Mutations at the interface of a nanobody with a Peniophora DUF6593 protein

A phenylalanine, set on a strand just ahead of a largely nonpolar loop, was the most distinctive residue of the site on the target, a DUF6593 domain-containing protein from an unclassified Peniophora. No design was made or assayed; all structures and effects on binding were computed.

Target sequence: MELHFMSEDILNTIARDHHGKPVYRIATSSALIPINRTTTISRFEPCTHEDEKLDEATKTALEGDEGDTDLAGYDEHVVAQIVWHGMKQSVFKFAGLEILLKVDEYLPPTSVMKRRRTLNASSGDAYQWAFDERHCWLEEAASRPSGKGVVVAKFHQSVAGLKQNCKHSRLDIDRSLLPILDEVLVSFVWCERRRTERELKSTLGSLSQHL

Starting nanobody sequence: QVQLVESGGGLVQAGGSLRLSCAVSGRTDSVKSVGWFRQAPGKEREFVAGIFVKNGFSYVADSAKGRFTISRDNAKNSVYLQMDSLKPEDTALYYCAALEGPGLFALTNPEKYDYWGQGTQVTVSS

Backbone model:
């Protein structure tokens, strides 16, 4: 499965499949106070009731607001929220889970550098997010002698250039992950945001050493 | 076709400990999660703790954090709730329940569970 992100800001985007159907919305509060900024992750589901099918006038009104022409045919359900803290761990709130999870509870680090995070999925399988300055990917928690597992999801950054027709970043997801797709996406959003934060800090540190 | 049988309930003094057991039988390989719930008289059934059977990853309700531990023994198809530092407020009928499908988001919702045990009474005296 491929999830294509319509915006480079992973915290404010729509993820679509390779057919262009909407799958997720990722939206972050624009509060003027930077304390407890919240990212809400929602899943789109097709409307199944004939009475809930939108007429043409309603579809046109909704399409005119965002430029997204097909969202009118979908119900939207919150999957999770991520509360970002400046000095404390991020907190996850999953819809239907009445327990708040700190990031080290949900995605325990497996190394001192915290560049690898375990995902203990509700399927009973375990996976490991890994990221460096440029990459973010998910491995099976395989016990290979090298310590590397099989890659089952990988983020591809957007590629500039009209010749390639590849304008959007995407998350490639192995079919075996479909039963836990929500868990994969929610954990991805946190890991990719963490990766970009480290990249920015590295860049600013280099600039501050000039002169 | 999954059956759940709770055991280990009883009367205990405040500050004491109990270990509840949930024996799972039938199609045990289809069970992804086991949850413990409790219901006091006149109250709604509330989540206590849950575990993903295969990987052992677990969640404990805030009211029980630091006092209760959930574990499993897959060789015996059993899930345990170790309850320490018991309080009178922990007095309730305790149920185990099973989820067949994956679903982190369903773990604390009793309406999502496919199978239920009969319950075992825990009474904590002052």
């Amino acid at each position: 499965m491929e999830l294509h992100f319509m915006s480079e800001d992973i915290l404010n985007t729509i993820a679509r499949d390779h057919h262009g159907k909407p799958v997720y919305r990722i939206a972050t509060s624009s509060a003027l106070i930077p304390i407890n900024r919240t990212t809400t992750i929602s899943r789109f589901e097709p409307c199944t009731h004939e009475d809930e099918k939108l007429d043409e006038a309603t579809k046109t009104a909704l399409e005119g607001d965002e430029g997204d022409t097909d969202l009118a045919g979908y119900d939207e359900h919150v999957v999770a929220q991520i509360v970002w803290h400046g000095m404390k761990q991020s907190v996850f709130k999953f819809a239907g889970l009445e327990i708040l999870l700190k990031v080290d509870e949900y995605l325990p680090p497996t190394s001192v550098m915290k560049r690898r995070r375990t995902l203990n999925a509700s399927s009973g399988d375990a996976y490991q997010w890994a990221f460096d300055e440029r990459h973010c990917w998910l491995e099976e928690a395989a016990s290979r002698p090298s310590g590397k597992g099989v890659v089952v999801a990988k983020f591809h950054q957007s590629v500039a250039g009209l010749k390639q027709n590849c304008k959007h970043s995407r998350l490639d997801i192995d079919r075996s992950l479909l039963p836990i797709l929500d868990e994969v996406l929610v954990s991805f959003v946190w890991c990719e945001r963490r990766r970009t934060e480290r990249e920015l800090k590295s860049t600013l540190g280099s600039l501050s050493q000039h002169l | 076709q999954v059956q759940l049988v709770e055991s280990g309930g009883g009367l205990v003094q405040a500050g004491g400990s109990l270990r509840l057991s949930c024996a799972v039988s039938g199609r045990t390989d289809s069970v992804k999660s086991v949850g413990w719930f409790r219901q006091a008289p006149g109250k709604e059934r509330e989540f206590v703790a849950g575990i993903f059977v295969k990987n052992g990853f677990s969640y404990v309700a805030d009211s029980a954090k630091g006092r209760f531990t959930i574990s499993r023994d897959n060789a015996k198809n059993s899930v345990y709730l170790q309850m320490d530092s018991l309080k009178p407020e922990d007095t309730a009928l305790y149920y185990c329940a099973a989820l067949e499908g994956p679903g982190l988001f369903a773990l604390t919702n009793p309406e999502k569970y496919d199978y239920w045990g009969q319950g075992t009474q825990v009474t904590v005296s002052s």

Numbering ran sequentially along each chain, without an antibody scheme. Initially, the nanobody's CDR3 lay against that phenylalanine, target F94, and the loop following it, while CDR2 met the target segment from N120 to D125. Each trial was compared with the parent, the best design at that point.

Trial 1 introduced F57L in CDR2, where the phenylalanine had rested against target N120. The mutation was predicted to impair binding severely. No reliable pose emerged, suggesting that leucine could not replace the broad, flat face of the ring.

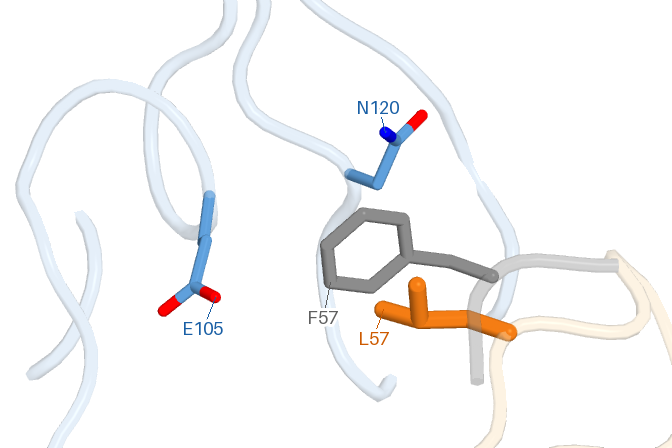
F57L near target E105 and N120, with the old side chain in gray, the new one in orange and target residues in blue. Throughout, dashed lines are the polar contacts of just the one model drawn; the discussion ignores those that don't recur across predictions.

Trial 2 made G103Y in CDR3, at a glycine whose backbone hydrogen-bonded to target S122. Predicted binding was essentially unchanged. The tyrosine only grazed S122, and binder P102 lost target P179 while binder L107 gained target L97. The ring apparently found room but little to do, and the parent was retained.

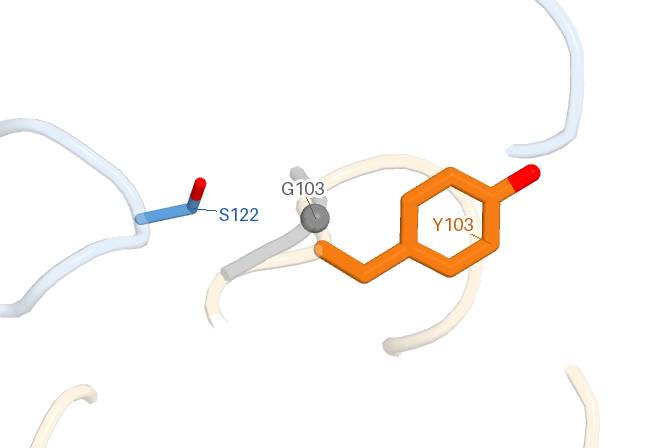
G103Y beside target S122.

In trial 3, F57Y added a hydroxyl to the CDR2 ring lying on target N120. This was predicted to leave binding about the same, and it was not adopted. Tyrosine kept the packing and hydrogen-bonded to the backbone of target E105, but binder N55 lost its bond to the backbone of target D125. Together with F57L, this suggested that the aromatic ring was what mattered.

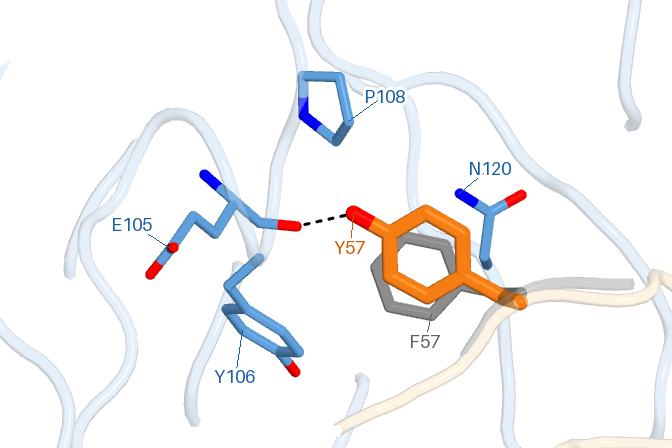
F57Y with target E105, Y106, P108 and N120.

Trial 4 applied K54H to the CDR2 lysine that lay against target G124 and formed a salt bridge with D125. A large impairment of binding was predicted, and the complex could not be modelled with confidence. Histidine, shorter and mostly uncharged at neutral pH, probably could not sustain the ion pair.

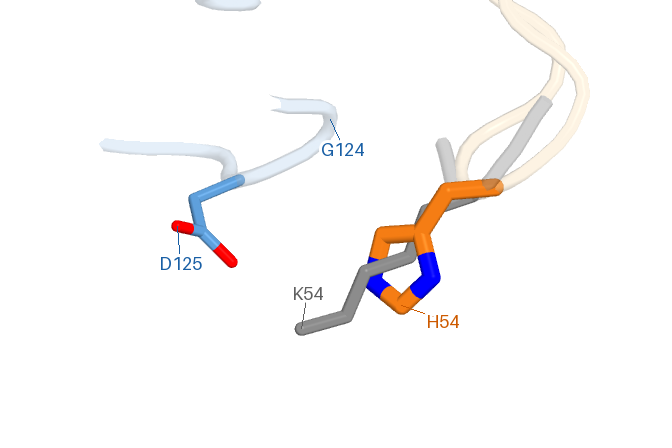
K54H beside target G124 and D125.

Trial 5 combined F52L/F105L. In CDR2, F52 had covered target A121 and S122; in CDR3, F105 had touched target V79, F94 and D182. The pair was predicted to impair binding greatly and yielded no dependable pose. Reduced nonpolar surface in both loops was a plausible cause, although neither mutation could be blamed individually.

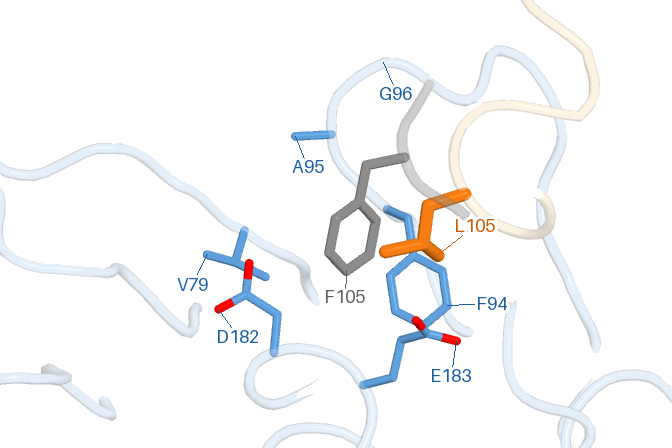
F105L among target V79, F94, A95, G96, D182 and E183.

Trial 6 changed CDR3 by L104V/A106G. The leucine had contacted target F94, L97, Y106 and E183, with a backbone hydrogen bond to S122, whereas the alanine had no persistent contact. Binding was predicted to improve greatly, and the variant became the parent. Valine kept only F94 and E183, while the glycine formed a backbone-to-backbone hydrogen bond with target G96. Binder F57 also gained target Y106 and binder F105 gained target A95, although binder P102 lost target P179. Smaller side chains may have let the two backbones approach more closely, but the contributions of the mutations were not separated.

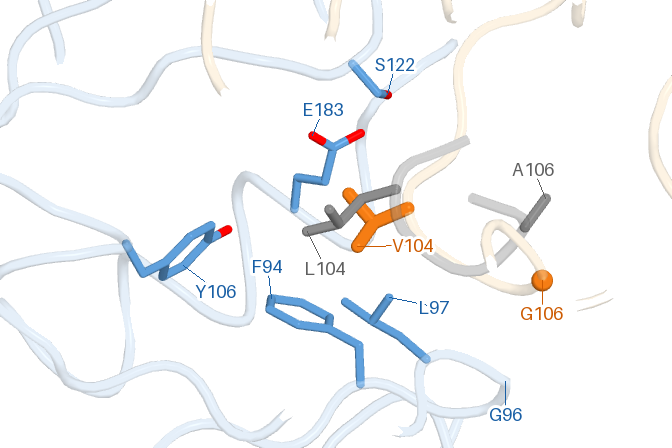
L104V/A106G with target F94, G96, L97, Y106, S122 and E183.

Trial 7 paired P102G/F105L in CDR3. In the new parent, the proline touched target S123 and the phenylalanine touched target V79, A95 and D182. The prediction was for sharply impaired binding, without a credible pose. Replacing rigid proline with flexible glycine may have loosened the loop, but F105L, again present only in combination, could also have been responsible.

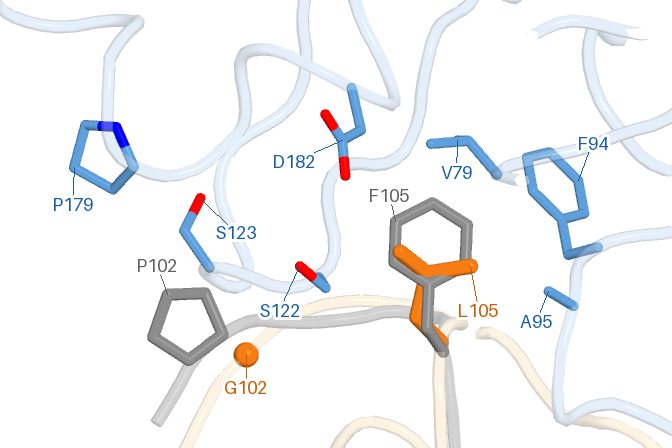
P102G/F105L with target V79, F94, A95, S122, S123, P179 and D182.

Trial 8 tested N55I in CDR2. The asparagine had packed against target N120 and G124 and hydrogen-bonded to the backbone of A121 and D125. Isoleucine was predicted to impair binding severely, and no trustworthy pose was obtained. Its branched hydrocarbon side chain cannot form hydrogen bonds and probably left those backbone groups without a partner.

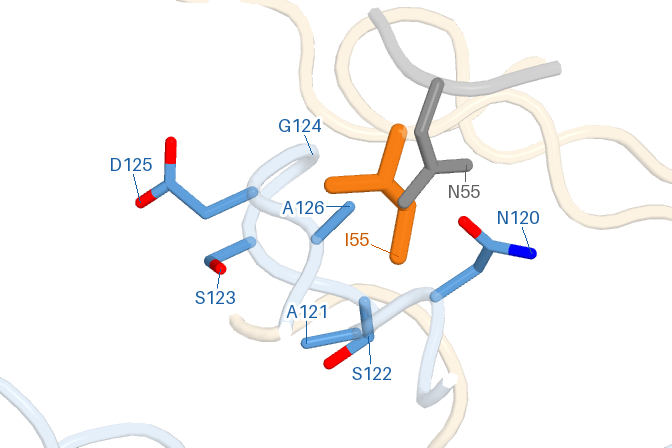
N55I, laid onto the parent's pose, with target N120, A121, S122, S123, G124, D125 and A126.

In trial 9, T108S removed a methyl group from the CDR3 threonine that touched target L97 and hydrogen-bonded to the backbone of G96. This was predicted to improve binding and was carried forward. Serine lay against target E98, hydrogen-bonded to its backbone and paired main chain to main chain with G96. Binder L107 gained a backbone bond to G96 as well, while framework F47 lost target I99. Shedding the methyl probably let CDR3 settle along the target loop while keeping a useful hydroxyl.

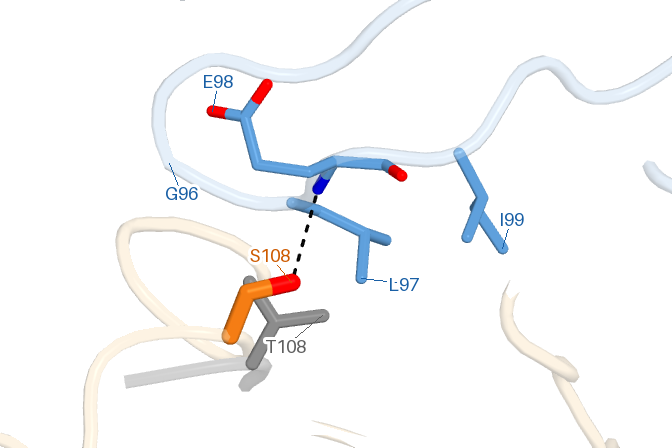
T108S with target G96, L97, E98 and I99.

Trial 10 introduced F105P in CDR3, where the phenylalanine now contacted target V79 and D182. An improvement in binding was predicted, making this variant the parent. Proline gave up those contacts and packed against target F94. A large side chain was thus dispensable here; proline's ring may have suited the aromatic surface while restraining the loop in a favorable shape.

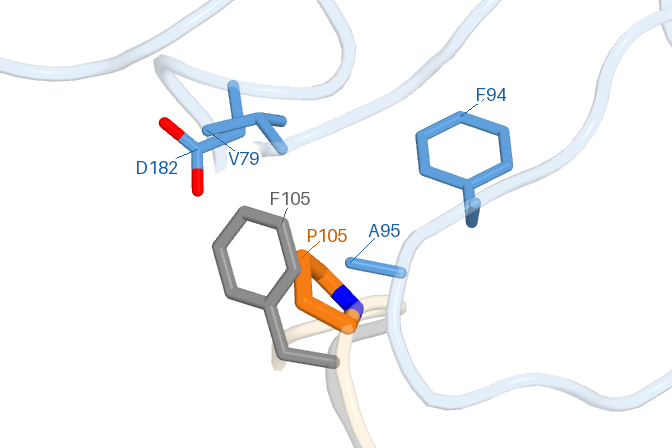
F105P with target V79, F94, A95 and D182.

Trial 11 combined N55D/S108N. In CDR2, N55 had touched target N120 and G124 and bonded to the backbone of A121, G124 and D125. In CDR3, S108 had packed on target L97 and E98 and bonded to the backbone of G96 and E98. Together the mutations were predicted to impair binding greatly, leaving the pose uncertain. Aspartate lacks the amide's hydrogen-bond donor and would bring negative charge near D125, while asparagine might crowd the serine's place. Either could have accounted for the result.

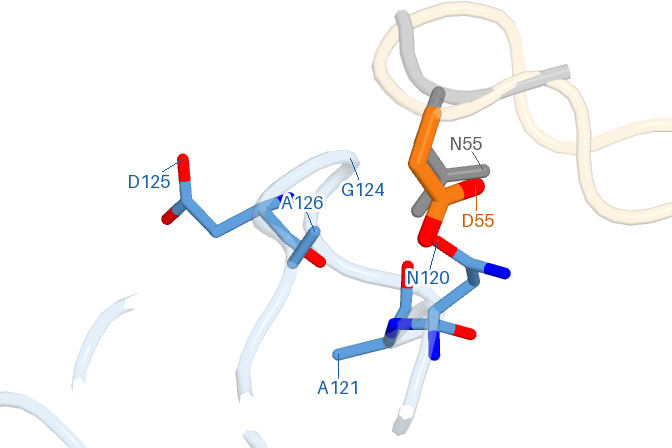
N55D, laid onto the parent's pose, with target N120, A121, G124, D125 and A126.

Trial 12 joined K54H/V104Y, altering the CDR2 lysine that met target G124 and D125 and the CDR3 valine that touched target F94 and E183. Predicted binding was much impaired, and no convincing complex formed. K54H alone had done the same in an earlier parent, so loss of the salt bridge may have sufficed. Whether tyrosine also overfilled the valine's space remained unresolved.

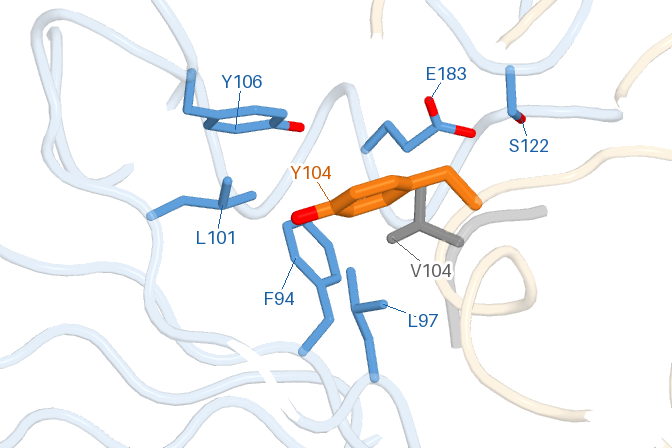
V104Y, laid onto the parent's pose, with target F94, L97, L101, Y106, S122 and E183.

Trial 13 made F52Y/P102R. The CDR2 phenylalanine had rested on target A121 and S122, and the CDR3 proline on target S122, S123 and P179. This combination was predicted to impair binding heavily and could not be placed reliably. Both mutations added bulk and polarity around S122, which may have disrupted a close fit, but their effects could not be distinguished.

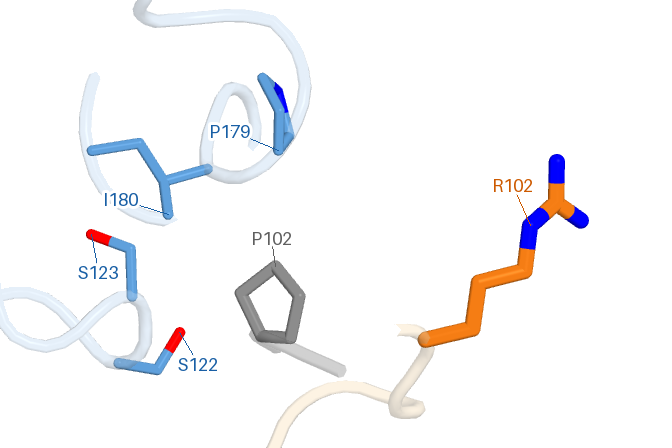
P102R, laid onto the parent's pose, with target S122, S123, P179 and I180.

Trial 14 applied L107P to the CDR3 leucine whose backbone hydrogen-bonded to that of target G96. Binding was predicted to be greatly impaired. Proline scarcely reached G96, and neighboring binder G106 lost its backbone bonds to target A95 and G96. New contacts, from binder F47 to target I99, binder P105 to target L97 and binder S108 to the G96 backbone, did not compensate. Lacking an amide hydrogen and restricted in conformation, proline probably broke up the backbone pairing.

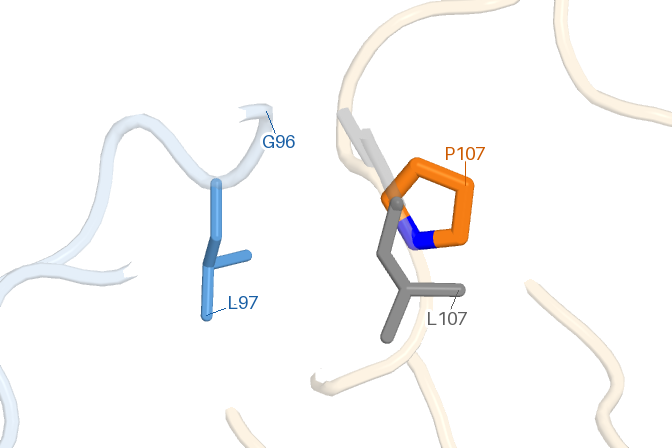
L107P beside target G96 and L97.

Trial 15 tested P102F at the CDR3 proline lying against target S122, S123 and P179. The mutation was predicted to impair binding substantially. Phenylalanine kept S123 and P179 but lost S122; binder F47 shifted from target L97 to I99, and binder S108 gained a bond to the G96 backbone. These modest changes did not readily explain so large an effect, although proline may have been needed to shape the loop.

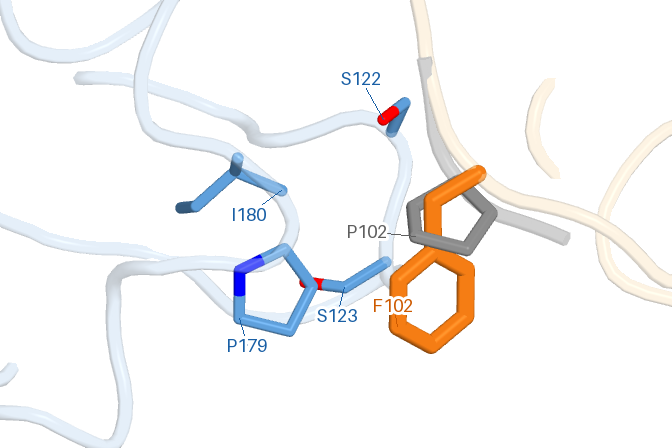
P102F with target S122, S123, P179 and I180.

The best design was that of trial 10, carrying L104V/F105P/A106G/T108S, all in CDR3. Its interface was modelled with confidence, and its predicted binding was greatly improved over the start.

Final nanobody sequence: QVQLVESGGGLVQAGGSLRLSCAVSGRTDSVKSVGWFRQAPGKEREFVAGIFVKNGFSYVADSAKGRFTISRDNAKNSVYLQMDSLKPEDTALYYCAALEGPGVPGLSNPEKYDYWGQGTQVTVSS

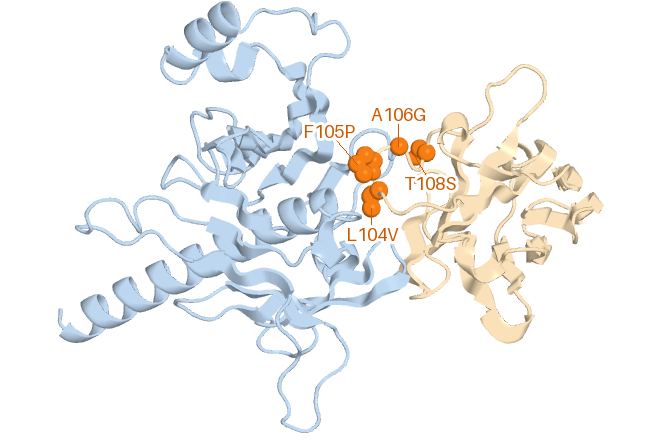
The final complex, with the target in pale blue, the binder in pale orange and side chains differing from the start as orange spheres.

For this target, the predictions favored a compact CDR3: valine and proline at binder positions 104 and 105 against target F94, then glycine at 106, a residue with a free backbone amide at 107 and serine at 108, all hydrogen-bonding along the target backbone from A95 to E98. They also favored keeping binder P102 against target S122, S123 and P179. In CDR2, they favored lysine at 54 for target D125, asparagine at 55 for the nearby target backbone, and an aromatic ring at 57 over target N120. Binder F52 on target A121 and S122 was retained but never varied alone, and framework F47, Y59 and K65, which met target L97, I99 and E105, were untested. The predictions argued against histidine at binder position 54, isoleucine at 55, leucine at 57, phenylalanine at 102 and proline at 107, and showed no benefit from added bulk at 103.